# Side-chain swaps in a minibinder against a bacterial S1 motif domain

The surface that the binder covers on this bacterial S1 motif domain-containing protein spans several strands, their neighbouring loops and a short helical turn. It presents exposed phenylalanines and aliphatic side chains, with arginines along one edge. All structures and binding outcomes described here are computed, not measured.

Target sequence: MNEISDLQPGILLEGVVTNVAAFGAFVDIGVHQDGLAHIFALADKFVKDPHTVVKVGQVVKVKVLEVDERRKRIALMMRLADTPAPQT

Starting binder, 92 residues: DNDAREEALEFALIQSRIFFSLFGRMMREAGGNEELKKKVINLFKESYKLLSELLKKIKKGKISKKVIDYFLVSFTDIGYDIVELDEEIKKN

Backbone model:
């Protein structure tokens, strides 16, 4: 996998964090375009500060949520709860 | 679970304040460029509207996977919009 056109929603990848912002982390996933991993969905285990969860250079697992190939935008999820488990 | 739901609301409000602080910085850096300032205002209006809609659904307890995914994709798109506009401001 080496081009943005190879990405599909639902795919699980490892990538390297290149920058950390208050709204999420930019992750190099090997397609010559950083994806943006939004950490908003961490509500079941609340994360107040993204810097306590990830740092630049860290290898992280992400899921591709959406790909806009034309605009070179890749929406990633940093936490991989495939099923919101109501009993946990 | 009431604790998890209240933590989600608190997290969303904290994120709202972070976005508002970012809005203030981008408005200052746009300076006298009225066209860039309008773009910043419109972008953060969209951000707040989406967050308000999410908060309403969380408060009502009417959250599905499809709704969560929609908001996650939408907020990610706004994040890219923020980066692109910030780059435009830096060029100005």
């Amino acid at each position: 996998m080496n081009e943005i056109s190879d990405l599909q929603p639902g795919i699980l990848l490892e990538g390297v964090v290149t920058n950390v912002a208050a709204f999420g982390a930019f992750v190099d996933i090997g397609v010559h375009q950083d994806g943006l991993a939004h950490i908003f969905a961490l509500a079941d285990k609340f994360v107040k500060d993204p810097h306590t969860v990830v740092k630049v250079g860290q290898v992280v697992k992400v899921k591709v949520l959406e790909v806009d190939e034309r605009r070179k935008r890749i929406a990633l999820m940093m936490r991989l709860a495939d099923t919101p488990a109501p009993q946990t | 679970d009431n604790d998890a739901r209240e933590e989600a609301l608190e997290f969303a409000l904290i994120q709202s304040r972070i976005f508002f602080s970012l809005f203030g910085r981008m408005m200052r850096e746009a300076g006298g460029n009225e066209e860039l300032k309008k773009k910043v205002i419109n972008l953060f209006k969209e951000s707040y509207k989406l967050l308000s809609e999410l908060l309403k659904k969380i408060k009502k307890g009417k959250i599905s996977k499809k709704v969560i995914d929609y908001f996650l994709v939408s907020f990610t798109d706004i994040g890219y919009d923020i980066v692109e506009l910030d780059e435009e401001i830096k060029k100005n």

The starting design engages the target mainly through its first and third helices. In the first, Phe11 lies against target Ile39, Phe40, Phe46 and Val47, while Phe19 and Leu22 meet target Phe23. In the third, Tyr80 hydrogen-bonds to the target backbone, and Asp77, Asp81 and Glu84 form salt bridges with target Arg73. Every swap is in the binder, and each variant is made from and compared with the current lead, initially this design.

## Glu10Ile and Leu72His

Glu10Ile with Leu72His is predicted to be roughly binding-neutral. Position 10, in the first helix, has no steady contact as either residue. In the third helix, the more polar His72 keeps target Phe40 but loses Ala41 and Leu65. The binder shifts and its Gln15 gains a hydrogen bond to target His38, perhaps in compensation. Neither swap is kept.

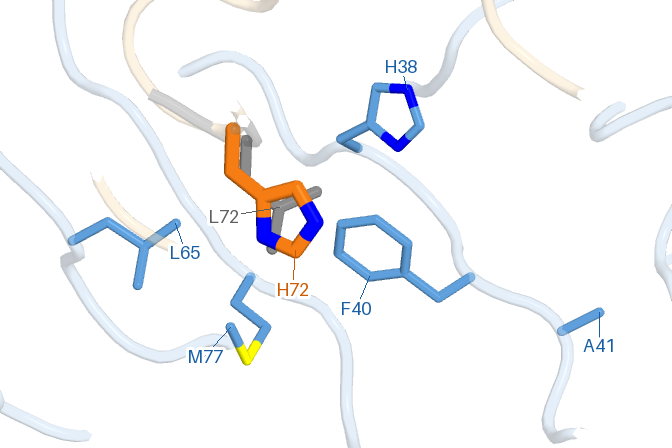
Leu72His near target His38, Phe40, Ala41, Leu65 and Met77, with the old side chain gray, the new one orange and target residues blue. Here and below, any dashes link polar atoms that lie close in one sampled model; the discussion ignores those that don't recur across predictions.

## Lys65Leu and Glu84Met

With Lys65Leu and Glu84Met present, the binder's modelled grip holds about steady. Both lie in the third helix. Leu65 loses the lysine's contact with target Pro84, and uncharged Met84 only grazes target Arg73, where glutamate made a salt bridge. That bridge appears dispensable, possibly because other binder acids serve the same arginine. The lead is unchanged.

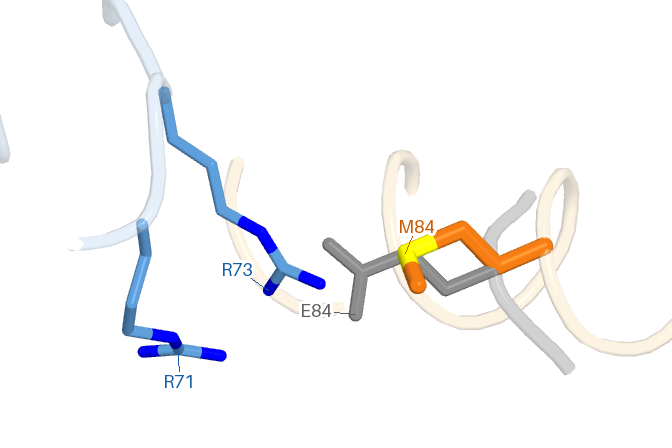
Glu84Met beside target Arg71 and Arg73.

## Glu7Asp and Phe75Val

The predicted outcome of Glu7Asp and Phe75Val is no real change in binding. Glu7, early in the first helix, only brushes target Phe46; in a shifted pose, the shorter Asp7 meets target Phe40 and pairs with target Arg79. Val75, in the third helix, still reaches target His38, suggesting that this contact needs no ring. Neither swap is retained.

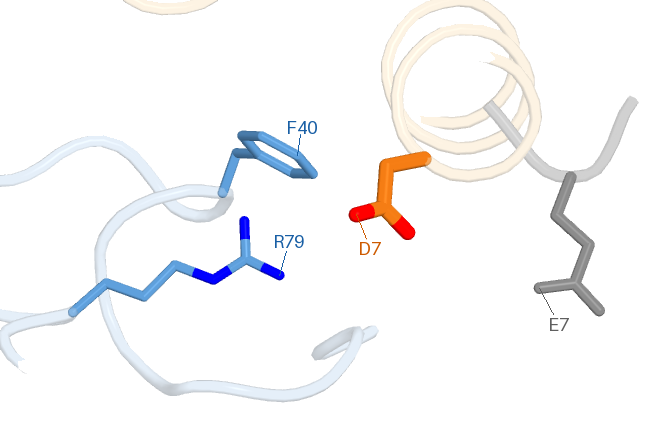
Glu7Asp with target Phe40 and Arg79, the old binder laid onto the new pose.

## Glu7Tyr and Leu54Gln

For the Glu7Tyr and Leu54Gln variant, we would expect binding far weaker than the current lead's. No reliable complex emerges, so new contacts cannot be read. Tyrosine adds bulk at the interface's edge, and glutamine makes polar a second-helix position that rested against target Phe40. Either could be responsible, and both are discarded.

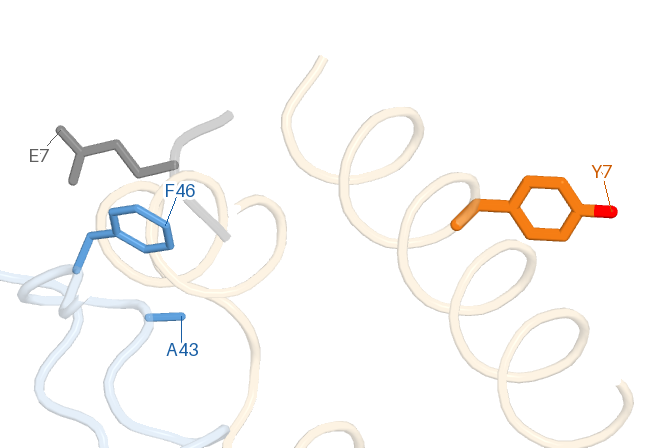
Glu7Tyr near target Ala43 and Phe46, the variant laid onto the earlier design's pose.

## Leu51Arg and Lys65Tyr

Under Leu51Arg and Lys65Tyr, predicted binding is essentially unaffected. Position 51, in the second helix, has no steady contact before or after, and Tyr65 loses target Pro84 as the pose shifts. Two different replacements of Lys65 are now tolerated, implying that its contact matters little. The starting design remains the lead.

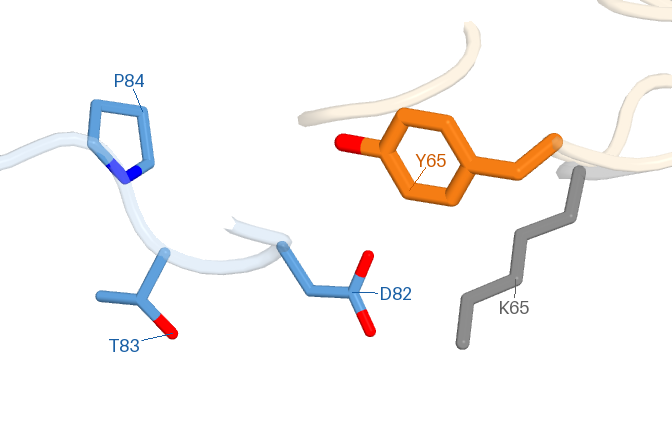
Lys65Tyr beside target Asp82, Thr83 and Pro84.

## Leu22Tyr and Tyr80Phe

Leu22Tyr with Tyr80Phe is a predicted gain for binding. Tyr22 keeps the leucine's contact with target Phe23 and adds both packing and a backbone hydrogen bond at target Ala22. Phe80 surrenders the tyrosine's hydrogen bonds to the backbone of target Asp34, Leu36 and Ile74, but nestles among Phe26, Gly35, Leu36, Arg73 and Ile74. This largely nonpolar site may suit a plain ring, although the pose also shifts and neither swap is tested alone. Both enter the new lead.

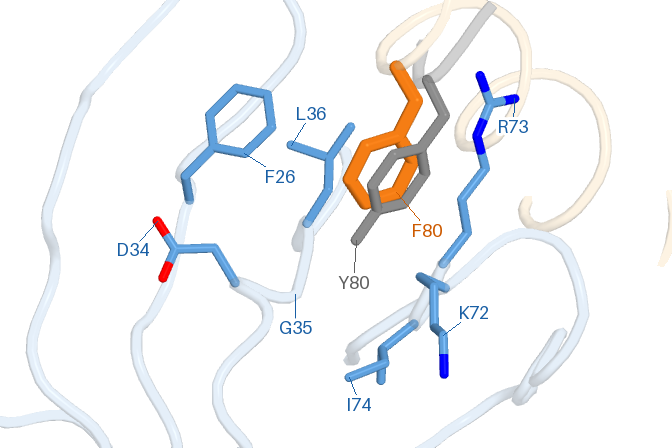
Tyr80Phe among target Phe26, Asp34, Gly35, Leu36, Lys72, Arg73 and Ile74.

## Glu7Asp, Tyr22Trp and Gly79Ala

With Glu7Asp, Tyr22Trp and Gly79Ala present, the binder's hold is predicted to loosen. Trp22 loses the tyrosine's hydrogen bond and all steady contact with the target loop, perhaps because the larger ring fits poorly. Asp7 only skims target Phe40, which Glu7 contacts in this lead, while Ala79 in the third helix gains target Phe23. Position 22 is the likeliest cause, but all three swaps are dropped.

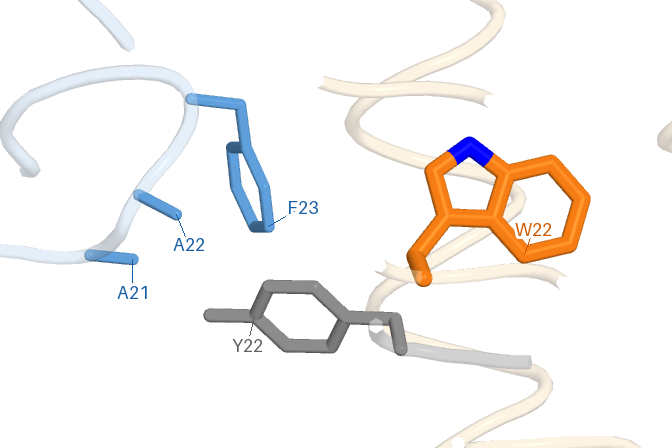
Tyr22Trp beside target Ala21, Ala22 and Phe23.

## Ile68Phe and Phe80Glu

The computed outcome of Ile68Phe and Phe80Glu is a large loss of binding. The variant finds no dependable pose. Glutamate would put a charge in the hydrophobic site that Phe80 fills, a probable penalty, though enlarging third-helix Ile68, which just reached target Phe40, may contribute. The lead stands.

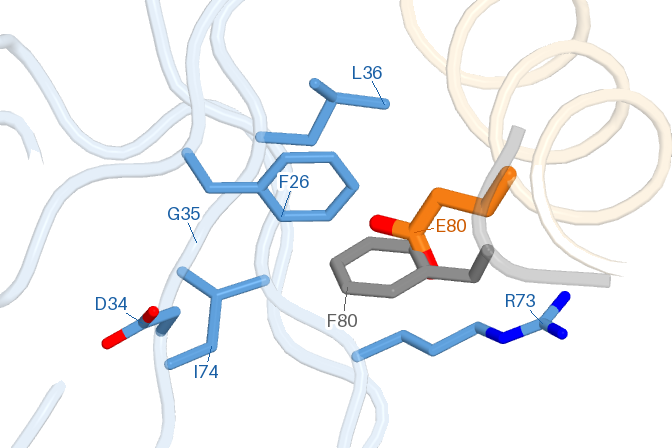
Phe80Glu with target Phe26, Asp34, Gly35, Leu36, Arg73 and Ile74.

## Glu10Arg and Ile14Gln

The Glu10Arg and Ile14Gln variant is expected to bind more strongly than the current lead. Arg10 lies against target Phe46, as the glutamate does in that lead. One turn along the helix, Gln14 preserves the isoleucine's contacts with target Ile39 and Phe46 and adds a hydrogen bond to the Val47 backbone. An amide that both packs and satisfies an exposed backbone group could explain the gain. Both swaps are carried forward.

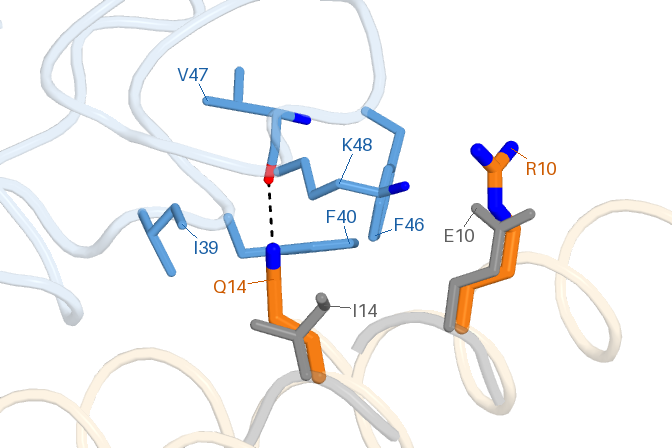
Ile14Gln and Glu10Arg near target Ile39, Phe40, Phe46, Val47 and Lys48.

## Arg10Asn and Glu84Gln

Under Arg10Asn and Glu84Gln, modelled binding is about the same. Asn10 still touches target Phe46, and Gln84 replaces the salt bridge to target Arg73 with a hydrogen bond. Neither charge seems essential in this lead, which stays as it is.

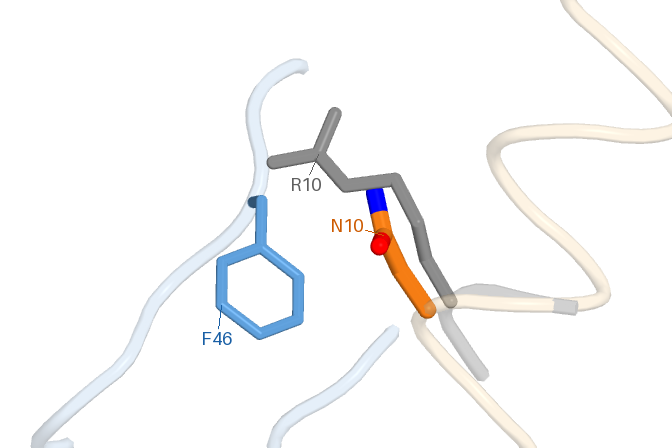
Arg10Asn beside target Phe46.

## Gln15Phe and Tyr22Phe

Gln15Phe with Tyr22Phe is a large predicted loss for binding. Phe15 cannot make the glutamine's hydrogen bond to target His38 and scarcely reaches it. Phe22 still lies against target Ala22 and Phe23 but lacks the hydroxyl that bonded to the backbone. Binder Leu72 also loses target His38. The hydrogen bonds probably matter, though their shares cannot be separated, and the variant is set aside.

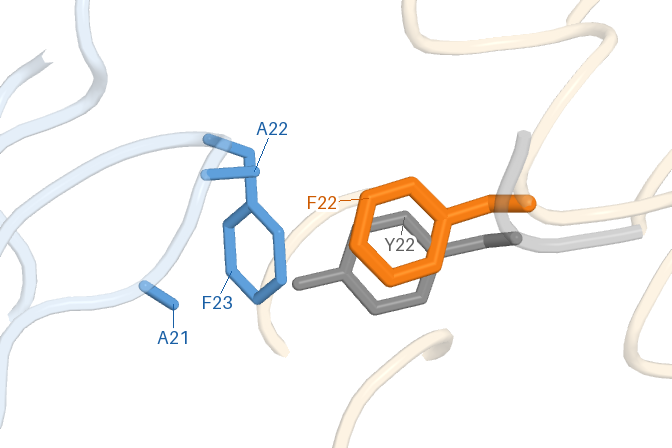
Tyr22Phe beside target Ala21, Ala22 and Phe23.

## Val73Asn and Phe80Ile

With Val73Asn and Phe80Ile present, the predicted hold loosens sharply. No credible binding mode is found. Asparagine puts a polar group where binder Val73 met target Leu65 and Glu66, and branched isoleucine may fill the site of Phe80 less well than a flat ring. Neither swap is adopted.

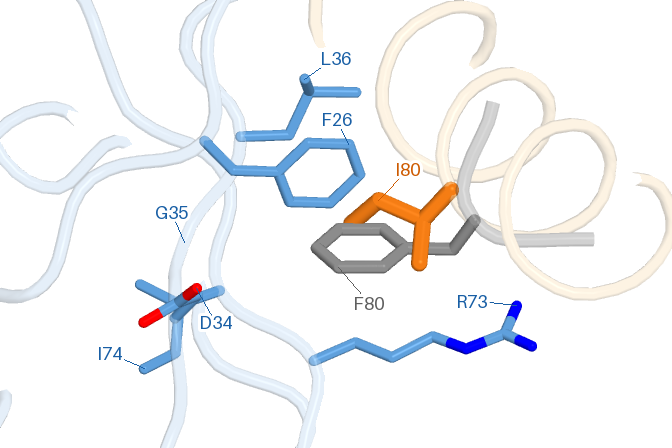
Phe80Ile with target Phe26, Asp34, Gly35, Leu36, Arg73 and Ile74.

## Glu7Asp and Phe11Leu

The predicted outcome of Glu7Asp and Phe11Leu is a large gain in binding. Both positions stay against target Phe40, and position 7 actually loses a salt bridge to target Arg79. The clearest gain is at binder Arg10, which now contacts target Phe40 and hydrogen-bonds to its backbone and that of Ala43. Smaller neighbours may let the arginine settle in. Earlier variants containing Glu7Asp did not improve, which hints at Leu11 or the combination, although their backgrounds differed. Both swaps join the lead.

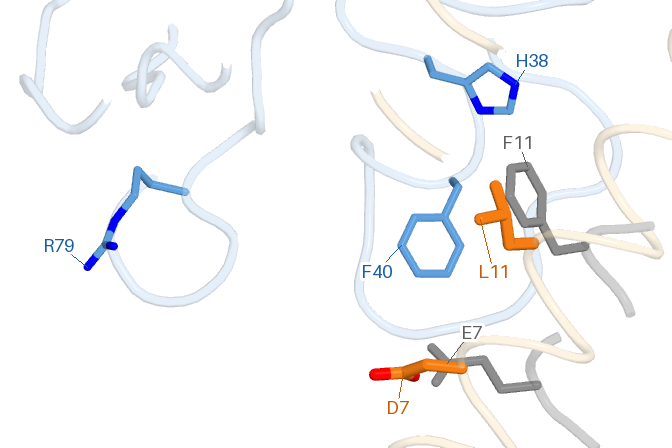
Glu7Asp and Phe11Leu near target His38, Phe40 and Arg79.

## Arg17Met, Gly79Ala and Val83Ala

For the Arg17Met, Gly79Ala and Val83Ala variant, we would expect stronger binding than the current lead's. Met17, in the first helix, keeps target Phe46 and Lys48 while removing a positive charge beside that lysine. Ala79 meets target Phe23, which glycine hardly reached, and alanine generally stabilises helices. Ala83 retains target Phe23 but gives up Phe26. No single swap can be credited, and all three are kept.

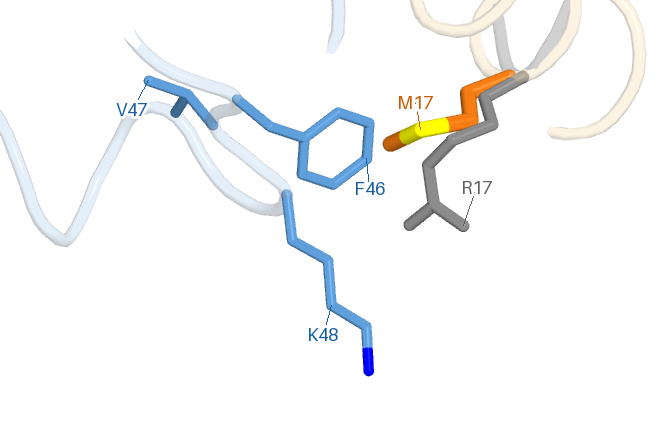
Arg17Met beside target Phe46, Val47 and Lys48.

## Arg10His, Ala79Glu and Phe80His

Under Arg10His, Ala79Glu and Phe80His, predicted binding is far worse. His10 keeps only target Phe46, losing the arginine's hydrogen bonds to the backbone of Phe40, Ala43 and Lys45. The smaller, more polar His80 loses target Phe26 and Ile74. Glu79 gains a hydrogen bond to target His38, apparently too little to compensate. The lead is retained.

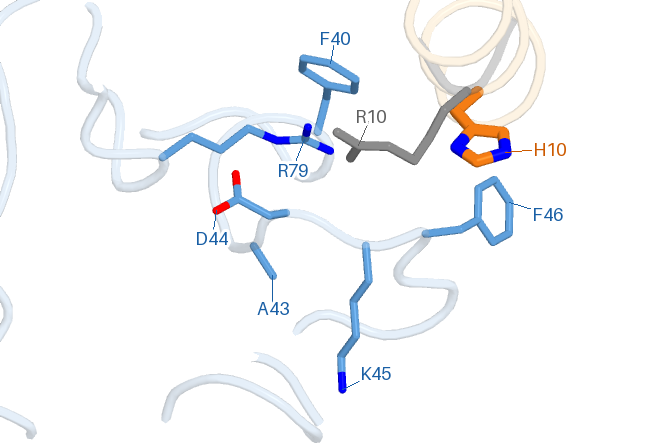
Arg10His with target Phe40, Ala43, Asp44, Lys45, Phe46 and Arg79.

## Arg10Met and Leu13Ala

Arg10Met with Leu13Ala is a large predicted loss for binding. The complex cannot be modelled with confidence. Methionine cannot reproduce the arginine's hydrogen bonds, and alanine trims a first-helix side chain that covered target Phe46. Asparagine was tolerated at position 10 before those bonds formed, so the arginine's value probably depends on its surroundings. Both swaps are discarded.

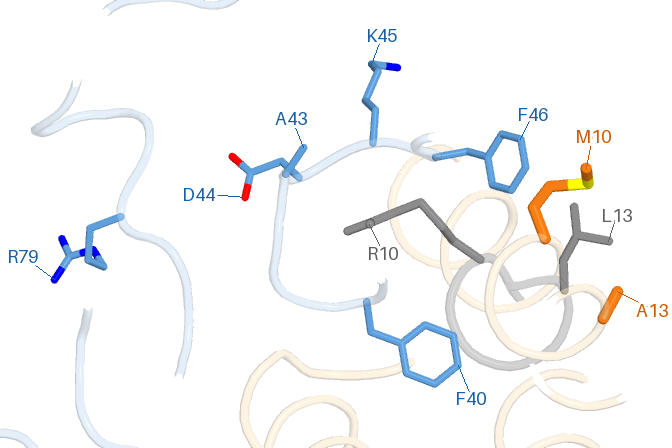
Arg10Met and Leu13Ala near target Phe40, Ala43, Asp44, Lys45, Phe46 and Arg79.

## The resulting design and what the target wants

The best design carries Glu7Asp, Glu10Arg, Phe11Leu, Ile14Gln, Arg17Met, Leu22Tyr, Gly79Ala, Tyr80Phe and Val83Ala. It is predicted to bind far better than the start, with a confidently modelled interface.

Final binder: DNDAREDALRLALQQSMIFFSYFGRMMREAGGNEELKKKVINLFKESYKLLSELLKKIKKGKISKKVIDYFLVSFTDIAFDIAELDEEIKKN

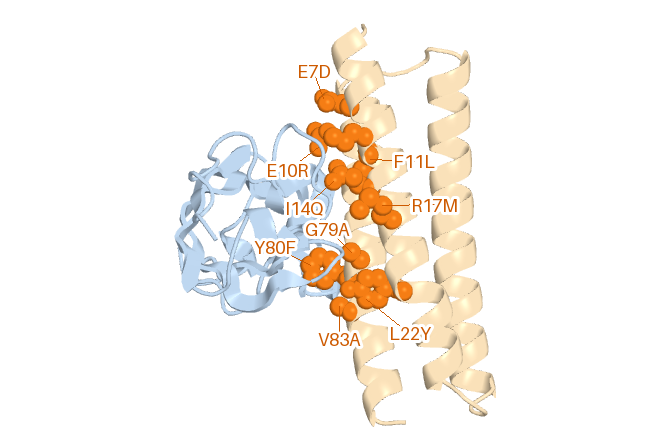
The whole final complex, with the target pale blue, the binder pale orange and side chains that differ from the start as orange spheres.

Along the binder's first helix, the predictions favor side chains that combine packing with hydrogen bonds to the target backbone: Arg10 at target Phe40, Ala43 and Lys45, Gln14 at target Val47, and Tyr22 at target Ala22. Binder Gln15 adds a hydrogen bond to target His38. Around these, compact Asp7 and Leu11 suit target Phe40, while nonpolar Leu13 and Met17 cover target Phe46.

On the third helix, they favor Phe80 in the site formed by target Phe26, Leu36, Arg73 and Ile74, and alanines at binder positions 79 and 83 against target Phe23. Binder Asp77 and Asp81 pair with target Arg71 and Arg73, though neither is varied here. Binder positions 65 and 84 appear forgiving.

Since swaps always come in groups, the cautions are inferences. The predictions argue against charged, polar or branched replacements for binder Phe80, against removing the hydrogen-bonding groups of Gln15 and Tyr22, and against replacing Arg10 once it reaches the target backbone.